Biochemist: How does a nanobody grip a surface that mixes long, positively charged side chains with patches of exposed hydrocarbon? That is the problem posed by large ribosomal subunit protein uL24 from the PVC group.

The target sequence is MKMHVKRGDTVLVLSGADAGKTGKVLQVFPSQARAIVEGIRQVTRHLRKSQDYPKGAIIKKEAPLHVSKLKRQASAAKSVPPRPEKKAK

The starting nanobody is QVQLVESGGGVVQAGGSLRLSCAASGSSFIIEDAAWYRQAPGNVRRLVAAIENVGDETNYEDSVRGRFTISRDNAENTVSLQMNSLKPEDTAIYYCNVIAFLIREDRYDDSWGQGTQVTVSS

Predicted structure:
């Protein structure tokens, strides 16, 4: 699978609960074509008591999402060309 | 870091079945996404099946859809691949790949198993 995003890119989320939002790519996982995007797909986890967390913990962190749901945006956001529906460009 | 151990491979006749298992171990982790890959001799490693944590959504390579089933057991930290109606072209080394959240390190990382051989004789 071709990776069209890399760490540091700004991306638009194309589908899912965060559709229409943008964020910076924090990490990529080429093995499963996934990326972590700042502010996107934040998951709250309630950890039970363990050796590492004797009192448990509540953790909120961005979860990976498939890069097919991401569109790389130009870093210099500028004049947007007119967009006829049938011709991307 | 999460360690993965695959098991369940072996030699089977065409038309037969095998169930692969991938056991994850380590300190303080959550399996987020899991997948099985395979690599036949002289070929690149290719995705076979994937399952994600949210909703247990699955994805399959077209050639195995309807024959293979990926599943996970979060209580046992295992990922399985049920392989039915096996064909000689399914012969490969099968690898487990997991994206896990490392709780203590507060980050995601991916891990690979060492692989298990599946051989389907015609």
């Amino acid at each position: 699978m071709k990776m069209h995003v890399k760490r540091g890119d700004t991306v638009l989320v194309l589908s899912g609960a965060d559709a229409g939002k943008t964020g910076k790519v924090l990490q990529v996982f080429p093995s499963q074509a996934r990326a972590i995007v700042e502010g996107i797909r934040q998951v709250t986890r309630h950890l039970r008591k363990s050796q590492d967390y004797p009192k448990g913990a509540i953790i909120k962190k961005e979860a990976p999402l498939h890069v097919s749901k991401l569109k790389r945006q130009a870093s210099a956001a500028k004049s947007v060309p007119p967009r006829p529906e049938k011709k991307a460009k | 870091q999460v360690q993965l151990v695959e098991s369940g491979g072996g030699v089977v006749q065409a038309g037969g079945s095998l169930r692969l298992s991938c056991a994850a171990s380590g300190s303080s982790f959550i399996i987020e996404d899991a997948a099985w890959y395979r690599q036949a001799p002289g070929n690149v490693r290719r995705l076979v099946a994937a399952i994600e944590n949210v909703g247990d959504e699955t994805n399959y390579e077209d050639s195995v859809r309807g024959r293979f089933t990926i599943s996970r057991d979060n209580a046992e930290n295992t990922v399985s691949l049920q392989m039915n109606s096996l064909k000689p072209e399914d012969t490969a080394i099968y690898y487990c790949n997991v994206i896990a959240f490392l709780i203590r390190e507060d980050r995601y990382d991916d891990s690979w198993g060492q692989g298990t051989q599946v051989t389907v004789s015609s």

Structural biologist: The structures and binding outcomes here are all computed, so they are plausible estimates rather than measurements. Numbering is sequential along each chain, with no antibody scheme, and every swap is in the binder.

Biochemist: Which way does I99T+D110T move binding?

Structural biologist: Sharply downward, by prediction. In CDR3, I99 lies against the target's F29, Q32 and R34, while D110 touches F29 and hydrogen-bonds to S31. The variant has no reliable pose. Threonine offers less hydrocarbon than isoleucine and lacks aspartate's charge, so either swap could be responsible.

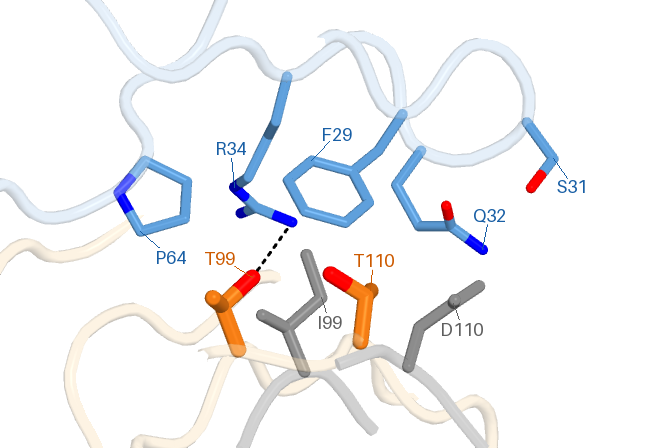
I99T+D110T near target F29, S31, Q32 and R34, with old side chains gray, new ones orange and target residues blue. The close-ups each come from a single predicted structure, whose polar contacts are dashed; a bond that most other predictions lack is treated as absent in the text.

Biochemist: Does E52T+I99V bind more tightly or more loosely than the running best?

Structural biologist: More loosely, the prediction says, and its placement is uncertain. Threonine cannot reproduce the salt bridge from E52 in CDR2 to target R41, and valine may underfill the space beside target F29.

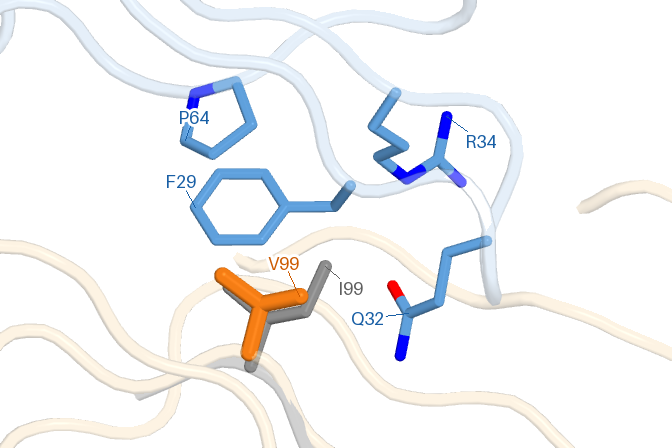
I99V near target F29, Q32, R34 and P64.

Biochemist: Is binding impaired by I103R+Y108I?

Structural biologist: Yes, it is predicted to be, with no dependable pose. In CDR3, I103 meets target Y53, and Y108 spreads across target F29, I36 and K61 through P64, also hydrogen-bonding to the E62 backbone. Isoleucine probably cannot replace that broad ring and hydroxyl, though the new arginine may contribute too.

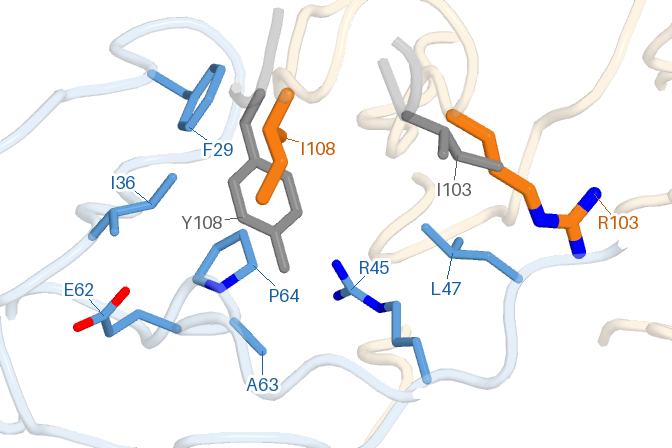
I103R+Y108I near target F29, I36, L47, E62 and P64.

Biochemist: Does D33R+N97H hurt binding?

Structural biologist: Yes, the prediction is that it does. D33 in CDR1 pairs with target R34, and N97 in CDR3 hydrogen-bonds to target S31 and Q32. No convincing pose emerges, but arginine might repel R34, and histidine might crowd those polar partners.

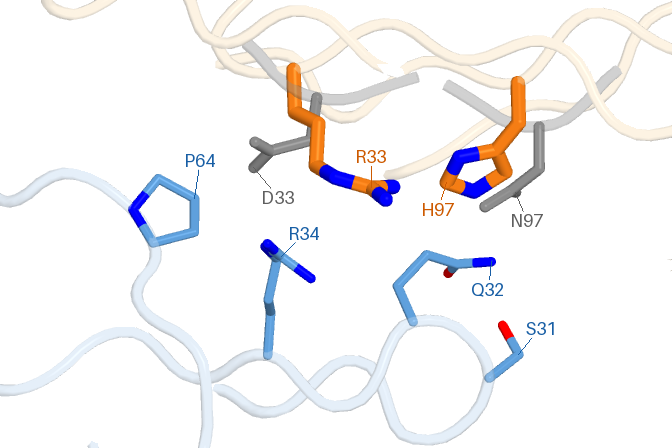
D33R+N97H near target S31, Q32 and R34.

Biochemist: Does E57R+D110E reduce the hold on the target?

Structural biologist: No, the predicted hold is about the same, so the starting design stays the running best. E110 retains aspartate's contacts with target F29 and S31. Position 57 in CDR2, previously without a steady partner, now puts a positive charge near target K69, at no evident net cost.

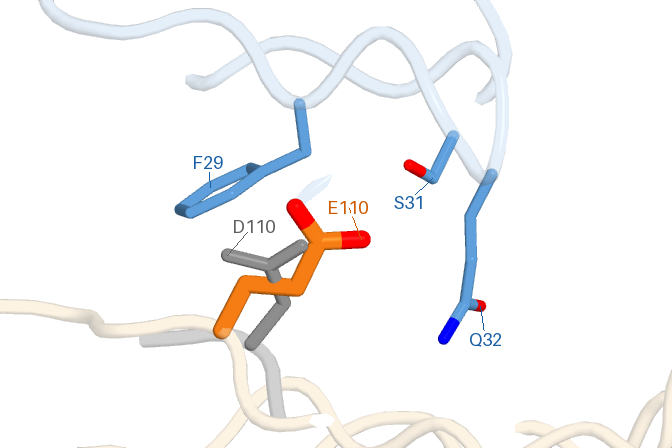
D110E near target F29, S31 and Q32.

Biochemist: Does binding get worse or better with I31L+E32D?

Structural biologist: Better, as modelled, and both CDR1 swaps enter the running best. Neither I31 nor L31 touches the target steadily. D32 keeps glutamate's salt bridge to target R45 and its contact with P64. Next door, binder D33 gains a backbone hydrogen bond to target Q32 and loses its close packing with R34, though their salt bridge survives. The shorter acid may seat the loop better, but leucine could also help indirectly.

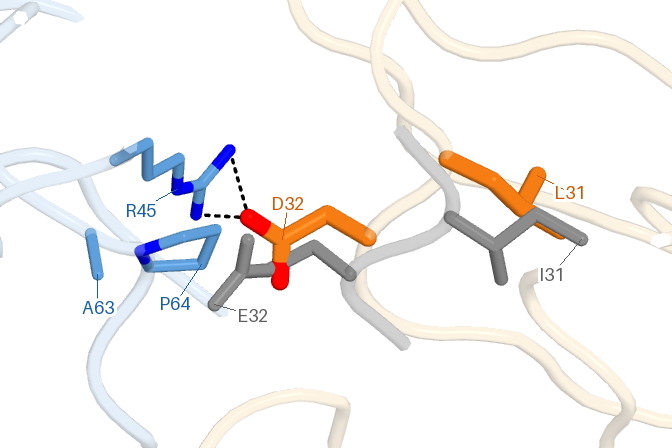
I31L+E32D near target R45, A63 and P64.

Biochemist: In which direction does D33S+Y108E shift binding?

Structural biologist: Downward, in the prediction. S33 hydrogen-bonds to target Q32 and touches R34, but the salt bridge is gone. E108 pairs with target R45 and still reaches F29, I36 and P64, yet loses tyrosine's contacts with E62. Binder E57 also pairs with target K69. The new charge pairs apparently do not repay the losses.

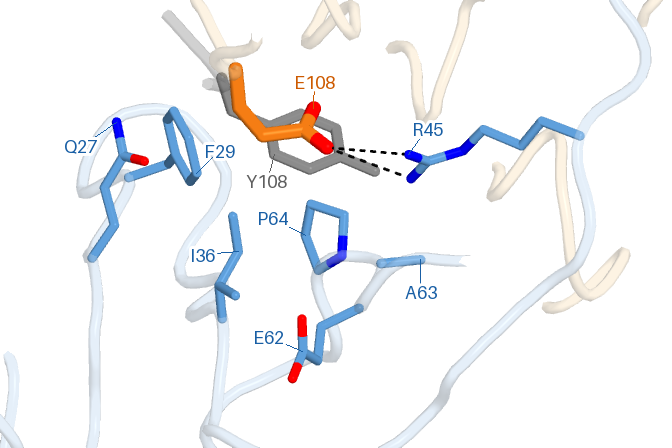
Y108E near target F29, I36, R45, E62 and P64.

Biochemist: Is E52S+R104G tighter or looser than the running best?

Structural biologist: Much looser, computationally. Binder E52 by now bridges target R34 and R41, while R104 in CDR3 pairs with target D52. Neither replacement makes steady contact, and gains elsewhere, including binder E57 pairing with target K69, fall short. Lost charge pairing is a likely cause, and glycine may also loosen the loop.

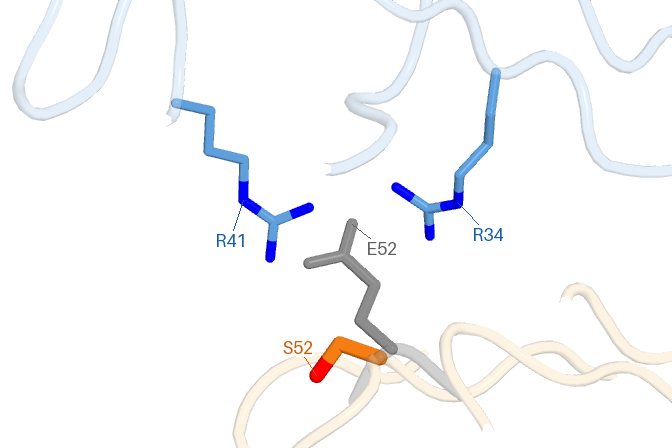
E52S near target R34 and R41.

Biochemist: Does D32G+Y108R impair binding?

Structural biologist: Yes, severely, according to the prediction, and the pose is unresolved. Glycine removes the acid facing target R45. Arginine replaces the ring lying across target F29, I36 and P64, plausibly adding repulsion in an already positive neighborhood.

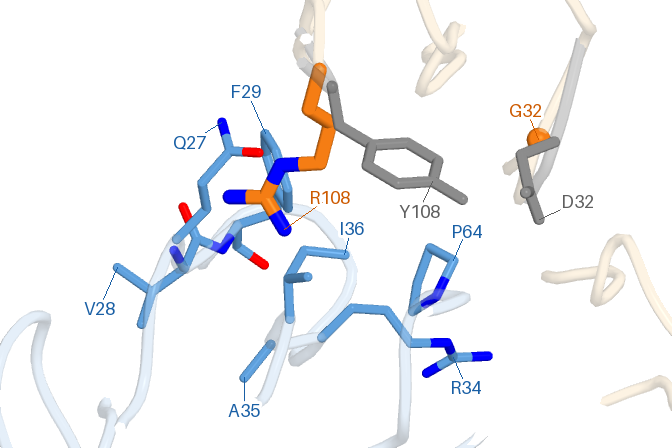
D32G+Y108R laid onto the earlier design's pose, near target F29, R34, I36 and P64.

Biochemist: Does A100V+R104E hurt?

Structural biologist: No, it is predicted to help, and both CDR3 swaps carry forward. Position 100 has no steady contact before or after. E104 gives up the salt bridge to target D52 and only grazes Y53, while binder S28 gains contact with Y53 and binder Y108 with target K61. That bridge is evidently dispensable here. Extra negative charge may suit this basic target, though valine's share is unknown.

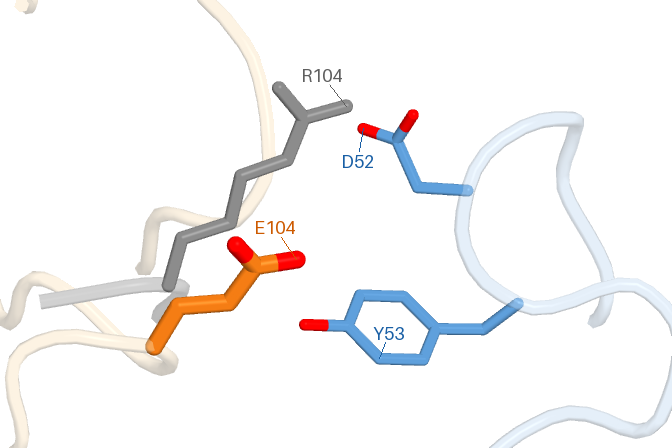
R104E near target D52 and Y53.

Biochemist: Does S28Y+D32Q weaken the hold?

Structural biologist: Yes, the computed hold drops greatly. Y28 in CDR1 rests against target D52 and Y53 but loses serine's backbone hydrogen bond to D52. Neutral Q32 in the binder merely brushes target R45 and P64. The missing salt bridge or the added bulk could explain it.

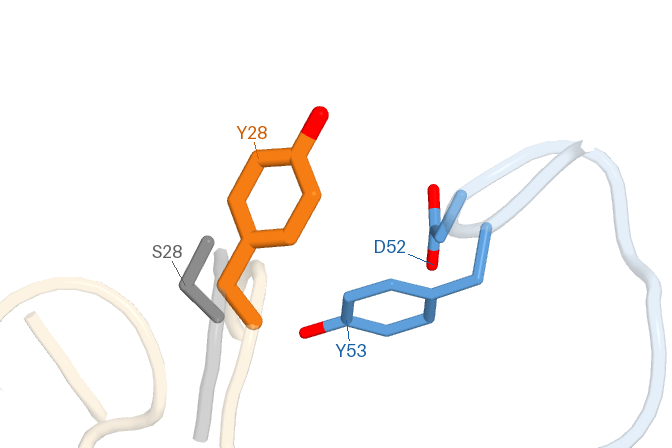
S28Y near target D52 and Y53.

Biochemist: Is E52Y+D106N for better or worse?

Structural biologist: Far worse, by prediction, with no trustworthy pose. Both swaps remove acids: E52 engages target R34 and R41, and D106 in CDR3 engages target K61. Tyrosine and asparagine can form hydrogen bonds, but probably cannot make up for the charges.

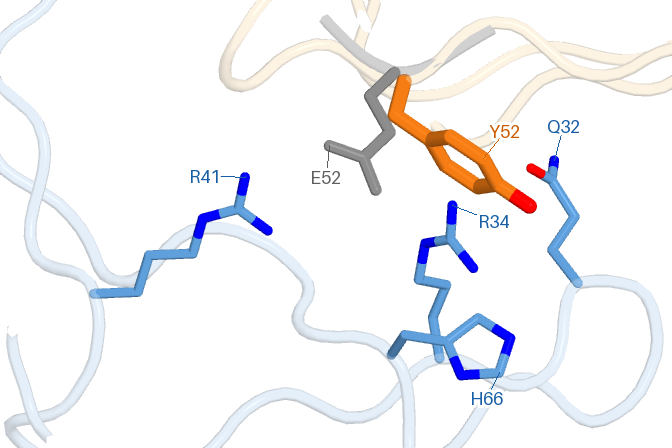
E52Y laid onto the earlier design's pose, near target Q32, R34, R41 and H66.

Biochemist: Which way does binding go with E105A+R107I?

Structural biologist: Upward, as modelled, so both CDR3 swaps join the running best. Position 105 has no steady partner either way. R107 only skims target Q27, whereas I107 settles against it. A branched hydrocarbon may fit that glutamine better than a flexible cation, although the swaps are not separated.

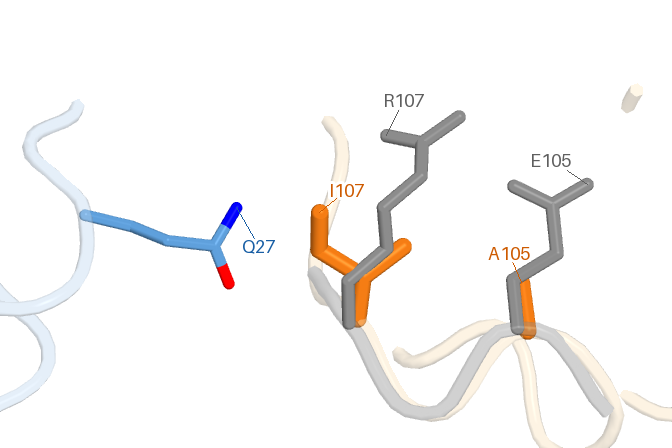
E105A+R107I near target Q27.

Biochemist: Does V54I+D110E bind more tightly or more loosely?

Structural biologist: Neither; predicted binding is about level, and the swaps are left behind. V54 in CDR2 touches target R41 and V43, with a backbone hydrogen bond to R41, while I54 keeps only V43. E110 again preserves its contacts, though binder N97 loses its bond to target S31. These losses seem tolerable.

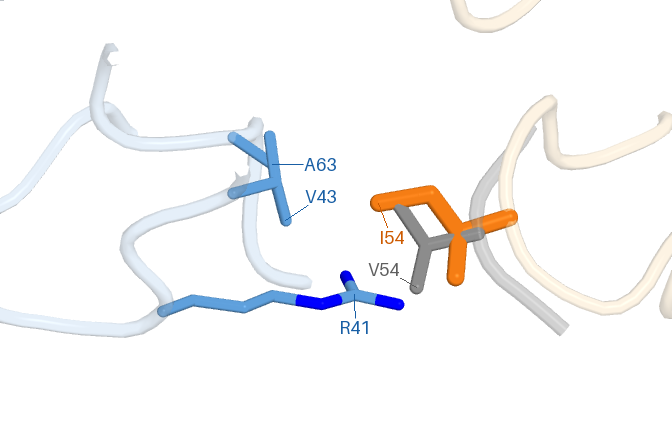
V54I near target R41, V43 and A63.

Biochemist: Is binding impaired by V54I+E57R?

Structural biologist: No, it is predicted to be preserved, and the running best stands. I54 again lets go of target R41, and R57 again approaches target K69. Each swap has now appeared in different pairings with little effect, suggesting some latitude at these positions.

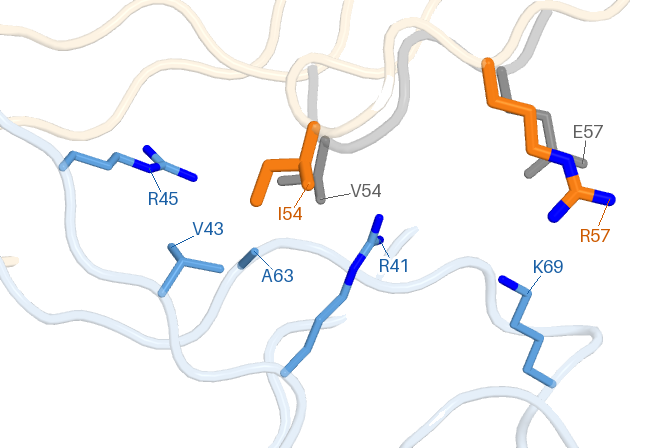
V54I+E57R near target R41, V43, R45 and K69.

Biochemist: Does A35S+N53Q hurt binding?

Structural biologist: Yes, badly, in the prediction. A35 in CDR1 sits snugly against target Q32, which serine scarcely reaches. Position 53 in CDR2 only brushes target R45 with either amide. Binder I99 gains target P64, but hydrogen bonds from binder V54 to target R41 and binder N97 to target S31 disappear. Similar losses are tolerated with V54I+D110E, so the contacts do not fully explain the drop.

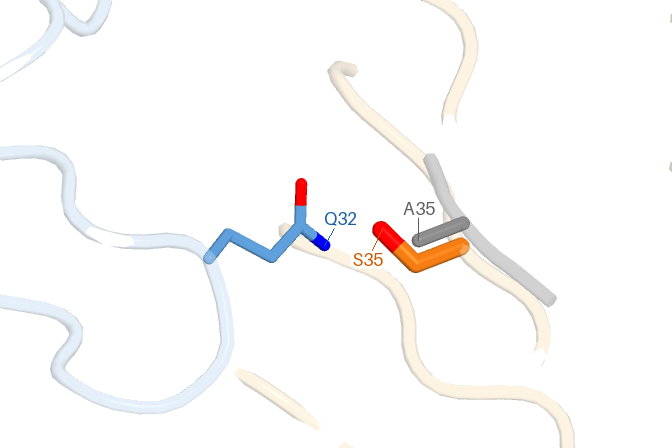
A35S near target Q32.

Biochemist: Does I103R+I107V reduce the hold?

Structural biologist: Yes, the predicted hold is much reduced. R103 reaches beyond target Y53 to L47 and I59, but the smaller V107 nearly loses target Q27, and binder S28 loses its backbone bond to target D52. Arginine's charge may sit poorly among those hydrophobic neighbors.

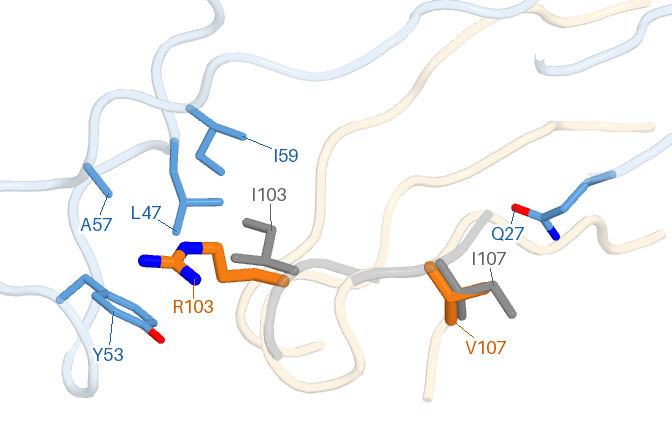
I103R+I107V near target Q27, L47, Y53 and I59.

Biochemist: Does D32E+I103L make binding worse or better?

Structural biologist: Much worse, as computed. E32 keeps target R45 and P64, and L103 adds target L47 and I59 to Y53. However, binder S28 loses target D52 and Y53, binder F101 loses target I59, and binder E104 ends up near the like-charged target D52. Leucine is neutral, so shape at 103 may matter beyond charge. Yet restoring E32 also undoes part of an earlier favorable pair.

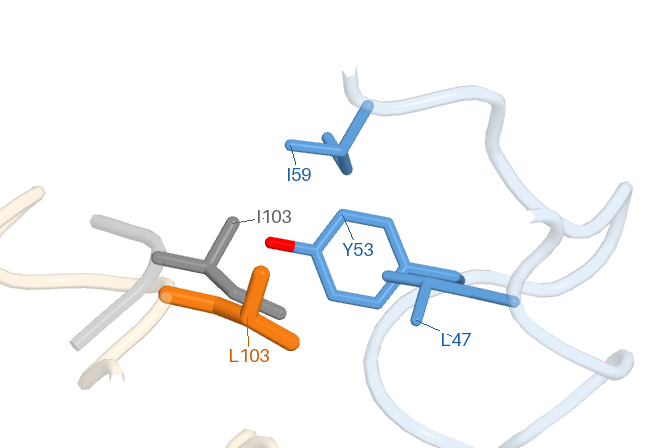
I103L near target L47, Y53 and I59.

Biochemist: Which design comes out best overall?

Structural biologist: The one carrying I31L+E32D+A100V+R104E+E105A+R107I. It is predicted to bind far better than the start, with a confidently modelled interface in which E104 hydrogen-bonds to target Y53.

Its sequence is QVQLVESGGGVVQAGGSLRLSCAASGSSFILDDAAWYRQAPGNVRRLVAAIENVGDETNYEDSVRGRFTISRDNAENTVSLQMNSLKPEDTAIYYCNVIVFLIEADIYDDSWGQGTQVTVSS

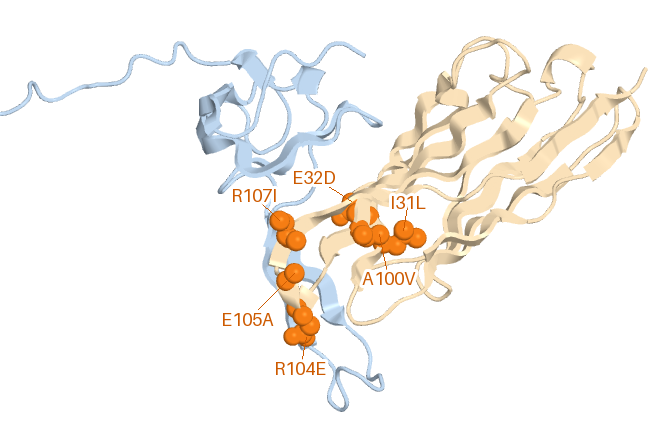
The final complex, with the target pale blue, the binder pale orange and side chains that differ from the start as orange spheres.

Biochemist: So what does this target want from a binder?

Structural biologist: The predictions favor acids facing its positive charges: binder D32 at R45, D33 at R34, E52 at R34 and R41, and D106 at K61. They favor a hydrophobic CDR3 face, with binder I99 and Y108 around target F29, F101 at I59, I103 at Y53 and I107 at Q27. Binder A35 and N97 fit against target Q32, a small residue at 28 suits target D52 and Y53, and either acid serves at 110.

Binder positions 54 and 57 look forgiving. The predictions argue against neutralizing those key acids, shrinking I99 or I107, replacing the Y108 ring, or putting arginine or leucine at 103, even when new contacts appear. Because the swaps come in pairs, each single-position preference remains an inference.